# Reshaping a nanobody against methylmalonyl-CoA epimerase

A histidine on one strand of the target lay among greasy side chains, close to a helix rich in positive charge and to loops carrying acidic residues. This varied surface belonged to methylmalonyl-CoA epimerase from an unclassified member of candidate division Zixibacteria, and the binder was a nanobody. All structures and binding effects here were computed, not measured.

Target sequence: MIEKIAHIGIAVRDIEKHLSLYRDVMGMKVGERVKVPDQGVEVVFLETGDTKIELLQPLNEDANINKFLEKRGEGQHHICLEVDDIEAELRKLEENGIQLIDKKPRKGACGEMVAFLHPKSTGGVLIELEQKKK

Starting nanobody: QVQLQESGGGLVQAGGSLRLSCAAAGRMDSNWNIGWFRQAPGKEREFVGTMKWVSGSTYYADSVKGRFIISRDNAKNTVYLQMNSLKPEDTAVYYCAAEKFNEYGVPTLAYWGQGTQVTVSS

Structure prediction before any mutation:
């Protein structure tokens, strides 16, 4: 089952510039900040009640997320949905003809199991599923 | 389809050096990275370093930065991991991986080698 929105990911060129808005003006609490070297990004979470905003910054000018930034600019990158049983959800999605990027879960930035749906099946939105902690 | 074959693992004393090789076969373009991961016994696979296939730009995990160097022999389609100043904590099975990235920067395909054992004795 889909439980909630775990986070909304926003691609940015410079986390600190955006923290001047979210933290300093809007007063949001800054949570975990994590480097994800295999994806070439650094992320920081901003707490908003039951969900979070995740700012994603490239680690360098050759990080693969720069292709997104060059083509679309800074902005909303993905939506992450928390699920109770990620393997059951992936199976249901595939059975209903939804195109998946990940047919099997993999580890996400903070160690939780995740999987991406293909944007062609979602109206152009990159959707991430994240396994609820037990 | 991409095929990868690692070689060059072995036993080495702390402070020593090893060079791993990854022979790559298959078509890769500017959307591909080729890189190195490692897995120590009882631990999760961890990122070591990566190279963009076309540009040759590299990025390394903090734990190996300054000690490990990724390079490529253009004539052979072979990627190397030069490991210097080796420590016992570098003991692991080392995997070469080729990953294709989409426009969101998300890997959509991954091909893995079989792994090569590196053991660093104290």
């Amino acid at each position: 089952m889909i439980e909630k929105i775990a986070h909304i990911g926003i691609a940015v060129r410079d986390i600190e510039k955006h923290l001047s808005l979210y933290r300093d003006v809007m007063g949001m609490k800054v949570g975990e900040r994590v480097k994800v070297p295999d994806q070439g990004v650094e992320v920081v979470f901003l707490e908003t009640g039951d969900t979070k905003i995740e700012l994603l910054q490239p680690l360098n000018e050759d990080a693969n997320i720069n292709k997104f930034l060059e083509k679309r600019g800074e902005g909303q990158h993905h939506i992450c949905l928390e699920v109770d049983d990620i393997e059951a959800e992936l199976r249901k999605l595939e059975e209903n003809g939804i195109q998946l990027i990940d047919k099997k879960p993999r580890k996400g930035a903070c160690g939780e199991m995740v999987a991406f749906l293909h944007p062609k099946s979602t109206g152009g939105v990159l959707i991430e599923l994240e396994q609820k902690k037990k | 389809q991409v095929q990868l074959q690692e070689s060059g693992g072995g036993l080495v004393q702390a402070g020593g050096s090893l060079r791993l090789s990854c022979a790559a076969a298959g078509r890769m373009d500017s959307n591909w990275n080729i890189g190195w991961f490692r897995q120590a016994p009882g631990k999760e696979r961890e990122f070591v370093g990566t190279m963009k296939w076309v540009s040759g730009s590299t990025y390394y995990a903090d734990s190996v930065k300054g000690r490990f160097i990724i390079s490529r022999d253009n004539a052979k389609n072979t990627v190397y991991l030069q490991m210097n100043s080796l420590k016992p904590e570098d003991t692991a099975v080392y995997y070469c991986a080729a990953e294709k990235f989409n426009e969101y920067g998300v890997p959509t395909l991954a091909y893995w080698g079989q792994g090569t054992q590196v053991t660093v004795s104290s």

Numbering runs sequentially along each chain, without an antibody scheme. At each step, a script made swaps in the current lead, the best nanobody so far.

## Step 1: Tyr59Arg, Pro107Thr and Thr108Val

What Tyr59Arg, Pro107Thr and Thr108Val did, basically, was boost predicted binding. In CDR2, Tyr59 had rested against target Pro37 and Leu59, whereas arginine hydrogen-bonded to the backbone of target Pro37 and Asp38. Its long, donor-rich side chain plausibly suited the loop's carbonyls.

In CDR3, Thr107 replaced proline's contact with target Arg106 with a backbone hydrogen bond, while Val108 kept threonine's place against target Ile101. No swap could be credited alone, and all three entered the current lead.

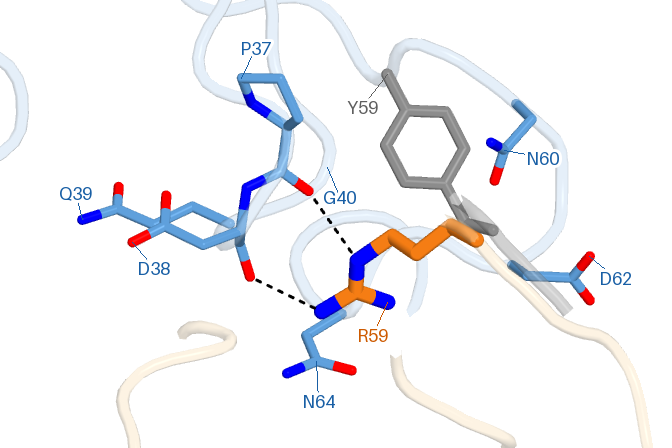
Tyr59Arg near target Pro37, Asp38 and Gly40, with the old side chain gray, the new one orange and target residues blue. Here and below, any dashes link polar atoms that lie close in one sampled model; the text follows the consensus of the predictions, so the two can differ.

## Step 2: Glu103Lys

The effect of Glu103Lys on predicted binding was detrimental. This CDR3 position kept its main-chain hydrogen bond to target Phe68, but the binder's Tyr104 stopped leaning on target Arg72. Glu103 had paired with target Lys71 and Arg72 in the starting model, so lysine probably brought positive charge to an already positive patch. Glutamate stayed.

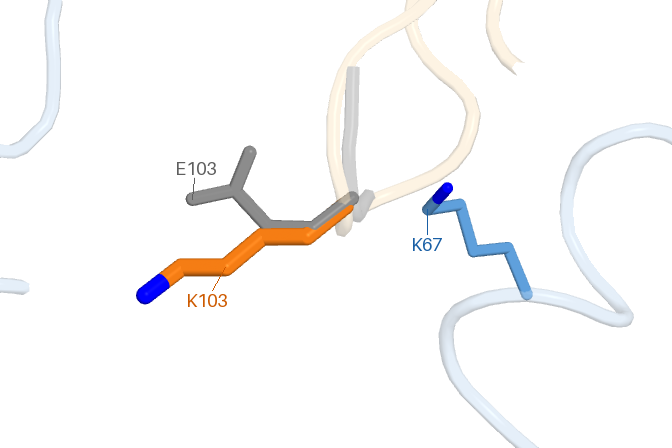
Glu103Lys beside target Lys67.

## Step 3: Ser55Ile and Gly105Asn

Under Ser55Ile and Gly105Asn, modelled binding was far worse. Ser55 in CDR2 had made no lasting contact, and Gly105 in CDR3 had only grazed target Asn64 and Ile65. The variant could not be placed reliably on the target, leaving no new contacts to interpret. Crowding at position 105 was one possibility, and both swaps were dropped.

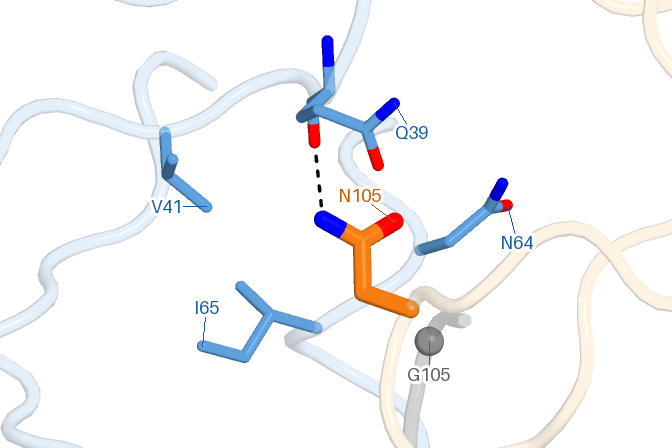
Gly105Asn with target Gln39, Val41, Asn64 and Ile65.

## Step 4: Ser57Thr and Tyr104Asp

What Ser57Thr and Tyr104Asp did to computed binding was weaken it greatly. Ser57 in CDR2 had hydrogen-bonded to target Asp62. Tyr104 in CDR3 had nestled among target Phe68, Arg72, His77, Pro119 and Leu126, hydrogen-bonding to Arg72, His77 and the Gly124 backbone.

No trustworthy complex emerged, and neither swap was kept. Trading a large ring for a small charge in a mostly nonpolar pocket seemed the likelier cause.

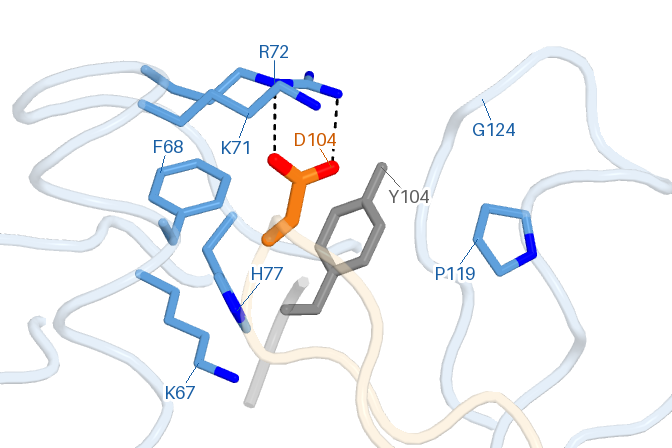
Tyr104Asp among target Phe68, Arg72, His77 and Pro119.

## Step 5: Ser57Gly and Glu99Arg

What Ser57Gly and Glu99Arg did, basically, was improve predicted binding. Glycine gave up serine's hydrogen bond to target Asp62, and the binder's Lys52 lost its bond to target Asn64. In CDR3, however, Glu99 had lacked a steady partner, and arginine formed a salt bridge with target Asp38. That charge match was the most plausible gain, although the swaps were not separated. Both joined the current lead.

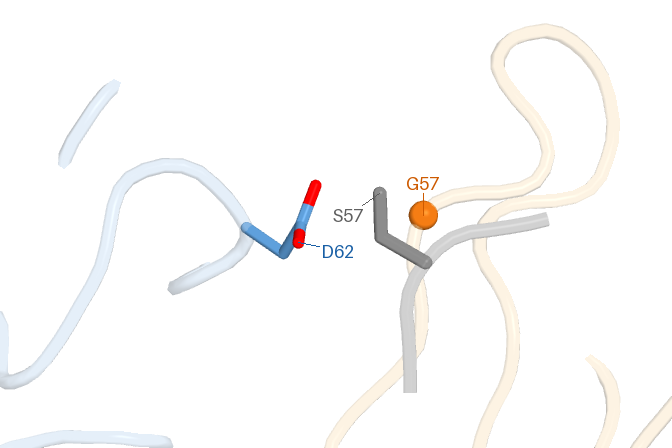
Ser57Gly beside target Asp62.

## Step 6: Asn31Gln, Gly105Asp and Val106Asp

The effect of Asn31Gln, Gly105Asp and Val106Asp on expected binding was severely detrimental. Asn31 in CDR1 had hydrogen-bonded to target Lys67. In CDR3, Gly105 had skimmed target Gln39, Asn64 and Ile65, and Val106 had lain against target Phe116.

The variant's placement was too uncertain to read. Burying adjacent carboxylates, which prefer water, may have been costly. All three swaps were discarded.

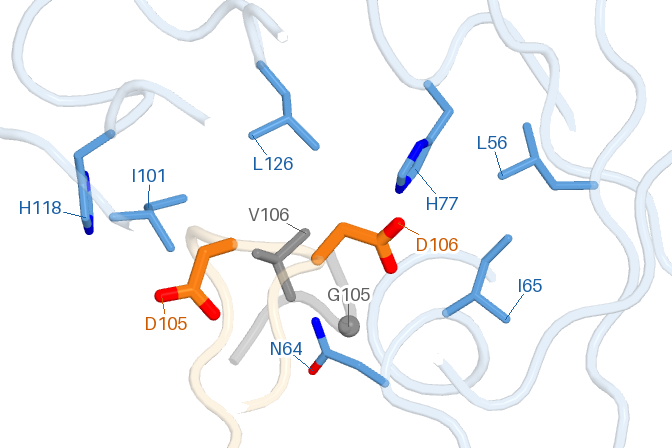
Val106Asp and Gly105Asp near target Asn64, Ile65, Ile101 and Leu126.

## Step 7: Gly57Ser, Thr58Ile and Tyr104Asp

Under Gly57Ser, Thr58Ile and Tyr104Asp, predicted binding was much poorer. Ser57 regained its hydrogen bond to target Asp62, while Ile58 lost threonine's faint touch on that residue. Asp104 retained a backbone bond to target His77 and contact with target Leu126, but lost tyrosine's hold on target Phe68, Arg72, Pro119 and Gly124.

Tyr104Asp had now accompanied a large decline with different partners, suggesting that the pocket needed the ring. The current lead stood.

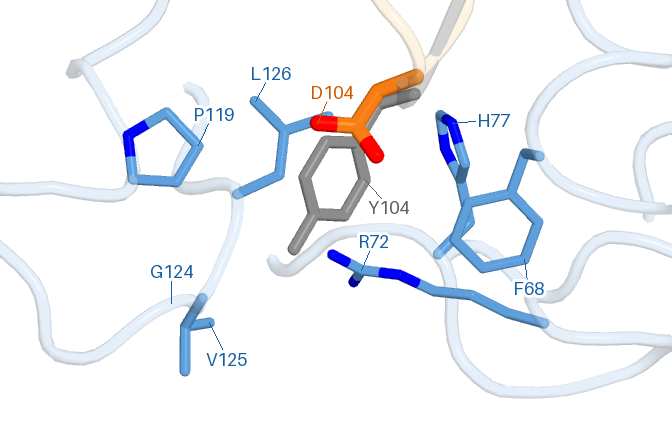
Tyr104Asp with target Phe68, His77, Pro119 and Leu126.

## Step 8: Lys52Arg, Arg59Leu and Phe101Arg

What Lys52Arg, Arg59Leu and Phe101Arg did to modelled binding was weaken it. In CDR2, Arg52 stayed against target Asp62 and added a hydrogen bond to target Asn64. Leucine at 59 touched target Leu59 and Asn60, but could not reproduce arginine's bonds to the backbone of target Asp38 and Asp62.

In CDR3, Arg101 kept phenylalanine's contact with target Asn64 but lost target Lys67, perhaps through repulsion. Either loss could have mattered, and the set was rejected.

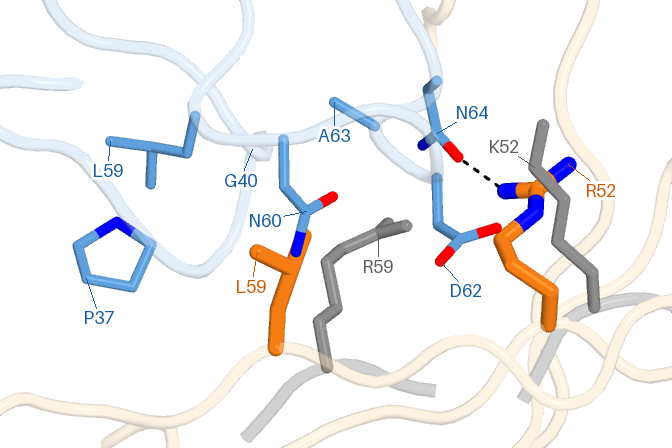
Arg59Leu and Lys52Arg near target Leu59, Asn60, Asp62 and Asn64.

## Step 9: Gly57Arg and Arg99Ile

What Gly57Arg and Arg99Ile did, basically, was sharply reduce predicted binding. Arg57 formed a salt bridge with target Asp62, which glycine had merely brushed, while Ile99 lost the bridge to target Asp38. The binder's Asn33 also released target Asn64, and its Phe101 left target Lys67. Salt bridges were apparently not interchangeable, though the new arginine could itself have disturbed the fit. Neither swap survived.

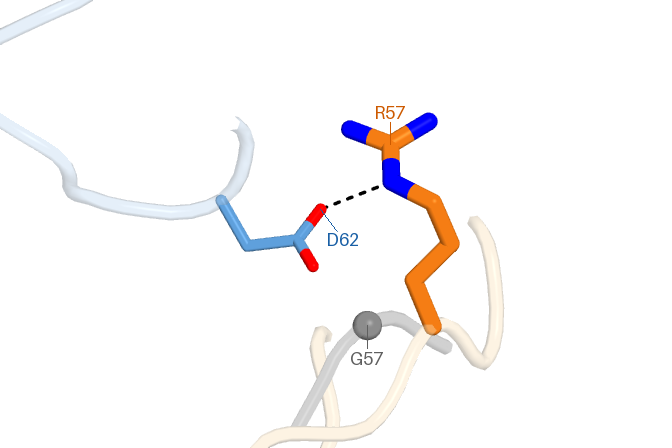
Gly57Arg beside target Asp62.

## Step 10: Gly105Glu

The effect of Gly105Glu on computed binding was strongly detrimental. Where glycine had made only glancing contact, glutamate pressed against target Asn64 and Ile65 and hydrogen-bonded to their backbone. Meanwhile, the binder's Asn33, Arg59 and Phe101 lost contacts with target Asn64, Asp62 and Lys67, respectively.

This lone swap showed that new bonds could come with a poorer design. Together with the asparagine and aspartate variants, it suggested little room for a side chain here. Glycine remained.

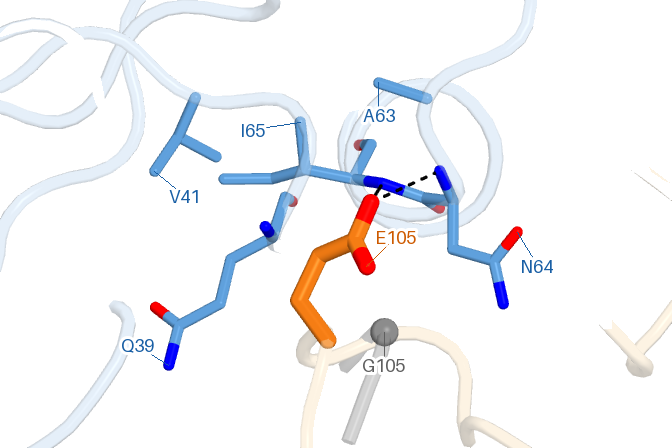
Gly105Glu against target Asn64 and Ile65.

## Step 11: Phe101His

Under Phe101His, predicted binding was essentially unaffected. Histidine stayed against target Asn64 and added a hydrogen bond to it, but gave up phenylalanine's contact with target Lys67. The changes may have offset each other, with either ring suiting this polar surface. The current lead kept phenylalanine.

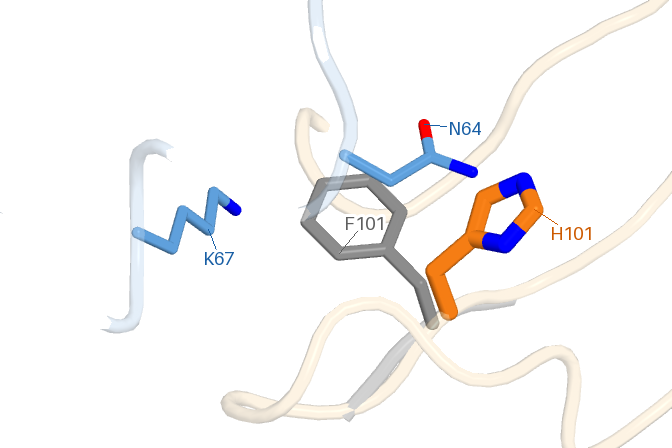
Phe101His beside target Asn64 and Lys67.

## Step 12: Thr58Asp

What Thr58Asp did to expected binding was leave it about as it was. Both residues at this CDR2 position scarcely reached target Asp62, and no other contact changed. The side chain probably sat too far out for its charge to matter. Threonine was retained.

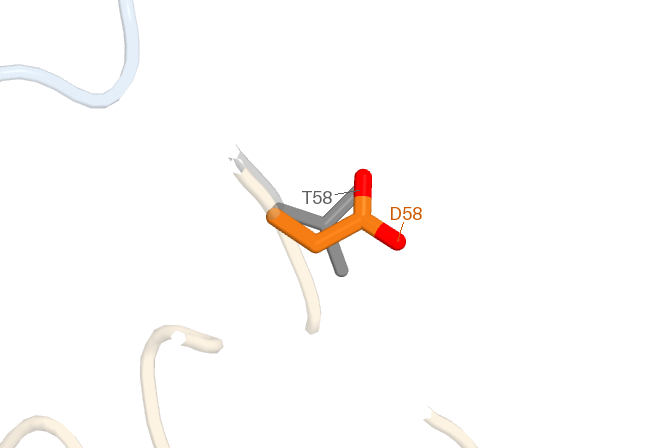
Thr58Asp, with no target residue close enough to be drawn.

## Step 13: Arg59Tyr, Arg99Leu and Asn102Asp

What Arg59Tyr, Arg99Leu and Asn102Asp did, basically, was cut predicted binding steeply. Tyr59 returned to target Pro37 and Leu59, abandoning arginine's backbone partners, and Leu99 lost the salt bridge to target Asp38. In CDR3, Asp102 was as marginal as asparagine beside target Lys67 and Ile101. Removing two positive charges near the acidic loops was the likely problem, and the variant was set aside.

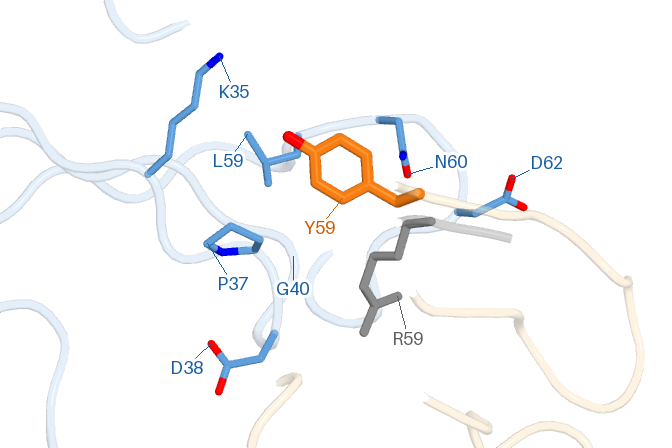
Arg59Tyr near target Pro37, Asp38, Leu59 and Asp62.

## Step 14: Lys52Arg

The effect of Lys52Arg on modelled binding was favorable. Lysine had simply rested against target Asp62, whereas arginine hydrogen-bonded to its backbone, perhaps helped by its broader set of donors. The binder's Gly105 also gained a backbone bond to target Asn64, while its Asn31 and Arg59 settled against target Lys67 and Gln39, respectively.

This suggested that the decline in step 8 had come from the accompanying swaps. Arg52 entered the current lead.

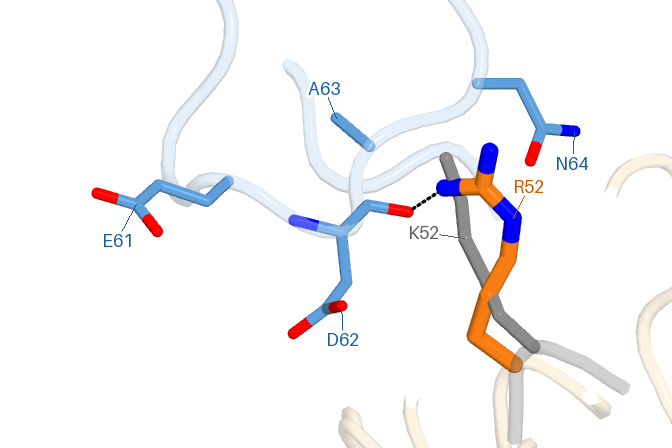
Lys52Arg near target Glu61, Asp62, Ala63 and Asn64.

## Step 15: Asn33Arg, Arg59Tyr and Asn102Asp

Under Asn33Arg, Arg59Tyr and Asn102Asp, predicted binding was far worse. Asn33 in CDR1 had hydrogen-bonded to target Asn64, as had Arg59, which also held the backbone of target Pro37, Asp38 and Asp62. Asn102 had been peripheral. No dependable arrangement was found, so disruption of this network remained an inference. None of the swaps was kept.

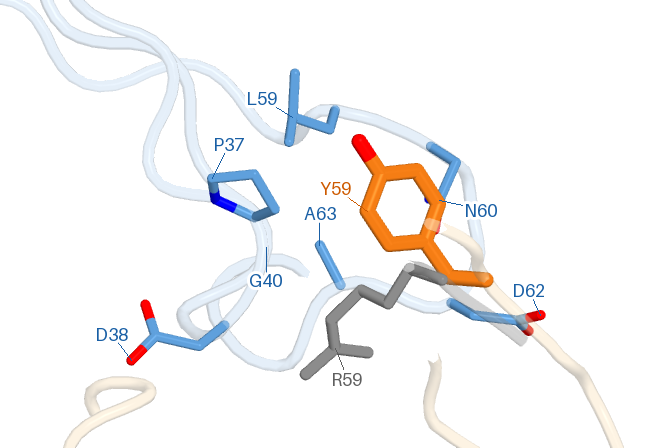
Arg59Tyr near target Pro37, Asp38 and Asp62.

## What this target wants

The best design came from step 14 and carried Lys52Arg, Ser57Gly, Tyr59Arg, Glu99Arg, Pro107Thr and Thr108Val. Its interface was modelled with confidence, and its predicted binding was far better than the starting nanobody's.

Final nanobody: QVQLQESGGGLVQAGGSLRLSCAAAGRMDSNWNIGWFRQAPGKEREFVGTMRWVSGGTRYADSVKGRFIISRDNAKNTVYLQMNSLKPEDTAVYYCAARKFNEYGVTVLAYWGQGTQVTVSS

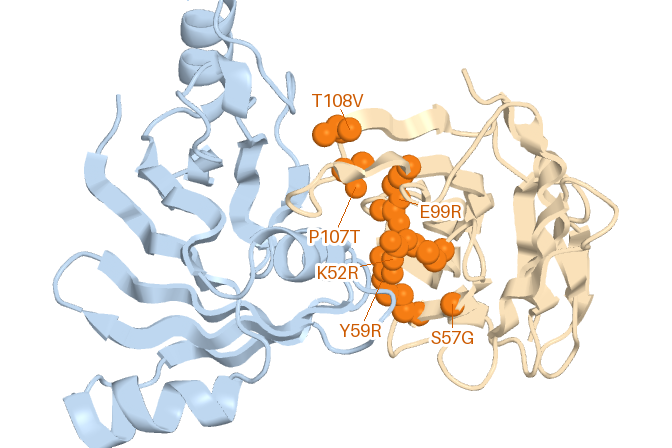
The final complex, with the target pale blue, the binder pale orange and side chains that differ from the start as orange spheres.

The predictions favored arginines at binder positions 52, 59 and 99, facing the target loops around Asp38 and Asp62, although only Arg52 was tested alone. They favored Tyr104 in the pocket by target His77, glycine at 105, and nonpolar valines at 106 and 108 against target Ile101. Binder Asn31 and Asn33 supplied hydrogen bonds to target Lys67 and Asn64, while framework Phe47 and Glu44 met target Pro37 and Lys107. Position 101 accepted phenylalanine or histidine, and 58 tolerated aspartate.

The predictions argued against lysine at binder position 103, acidic residues at 104 through 106, and replacing the arginines at 59 or 99 with uncharged, greasy side chains.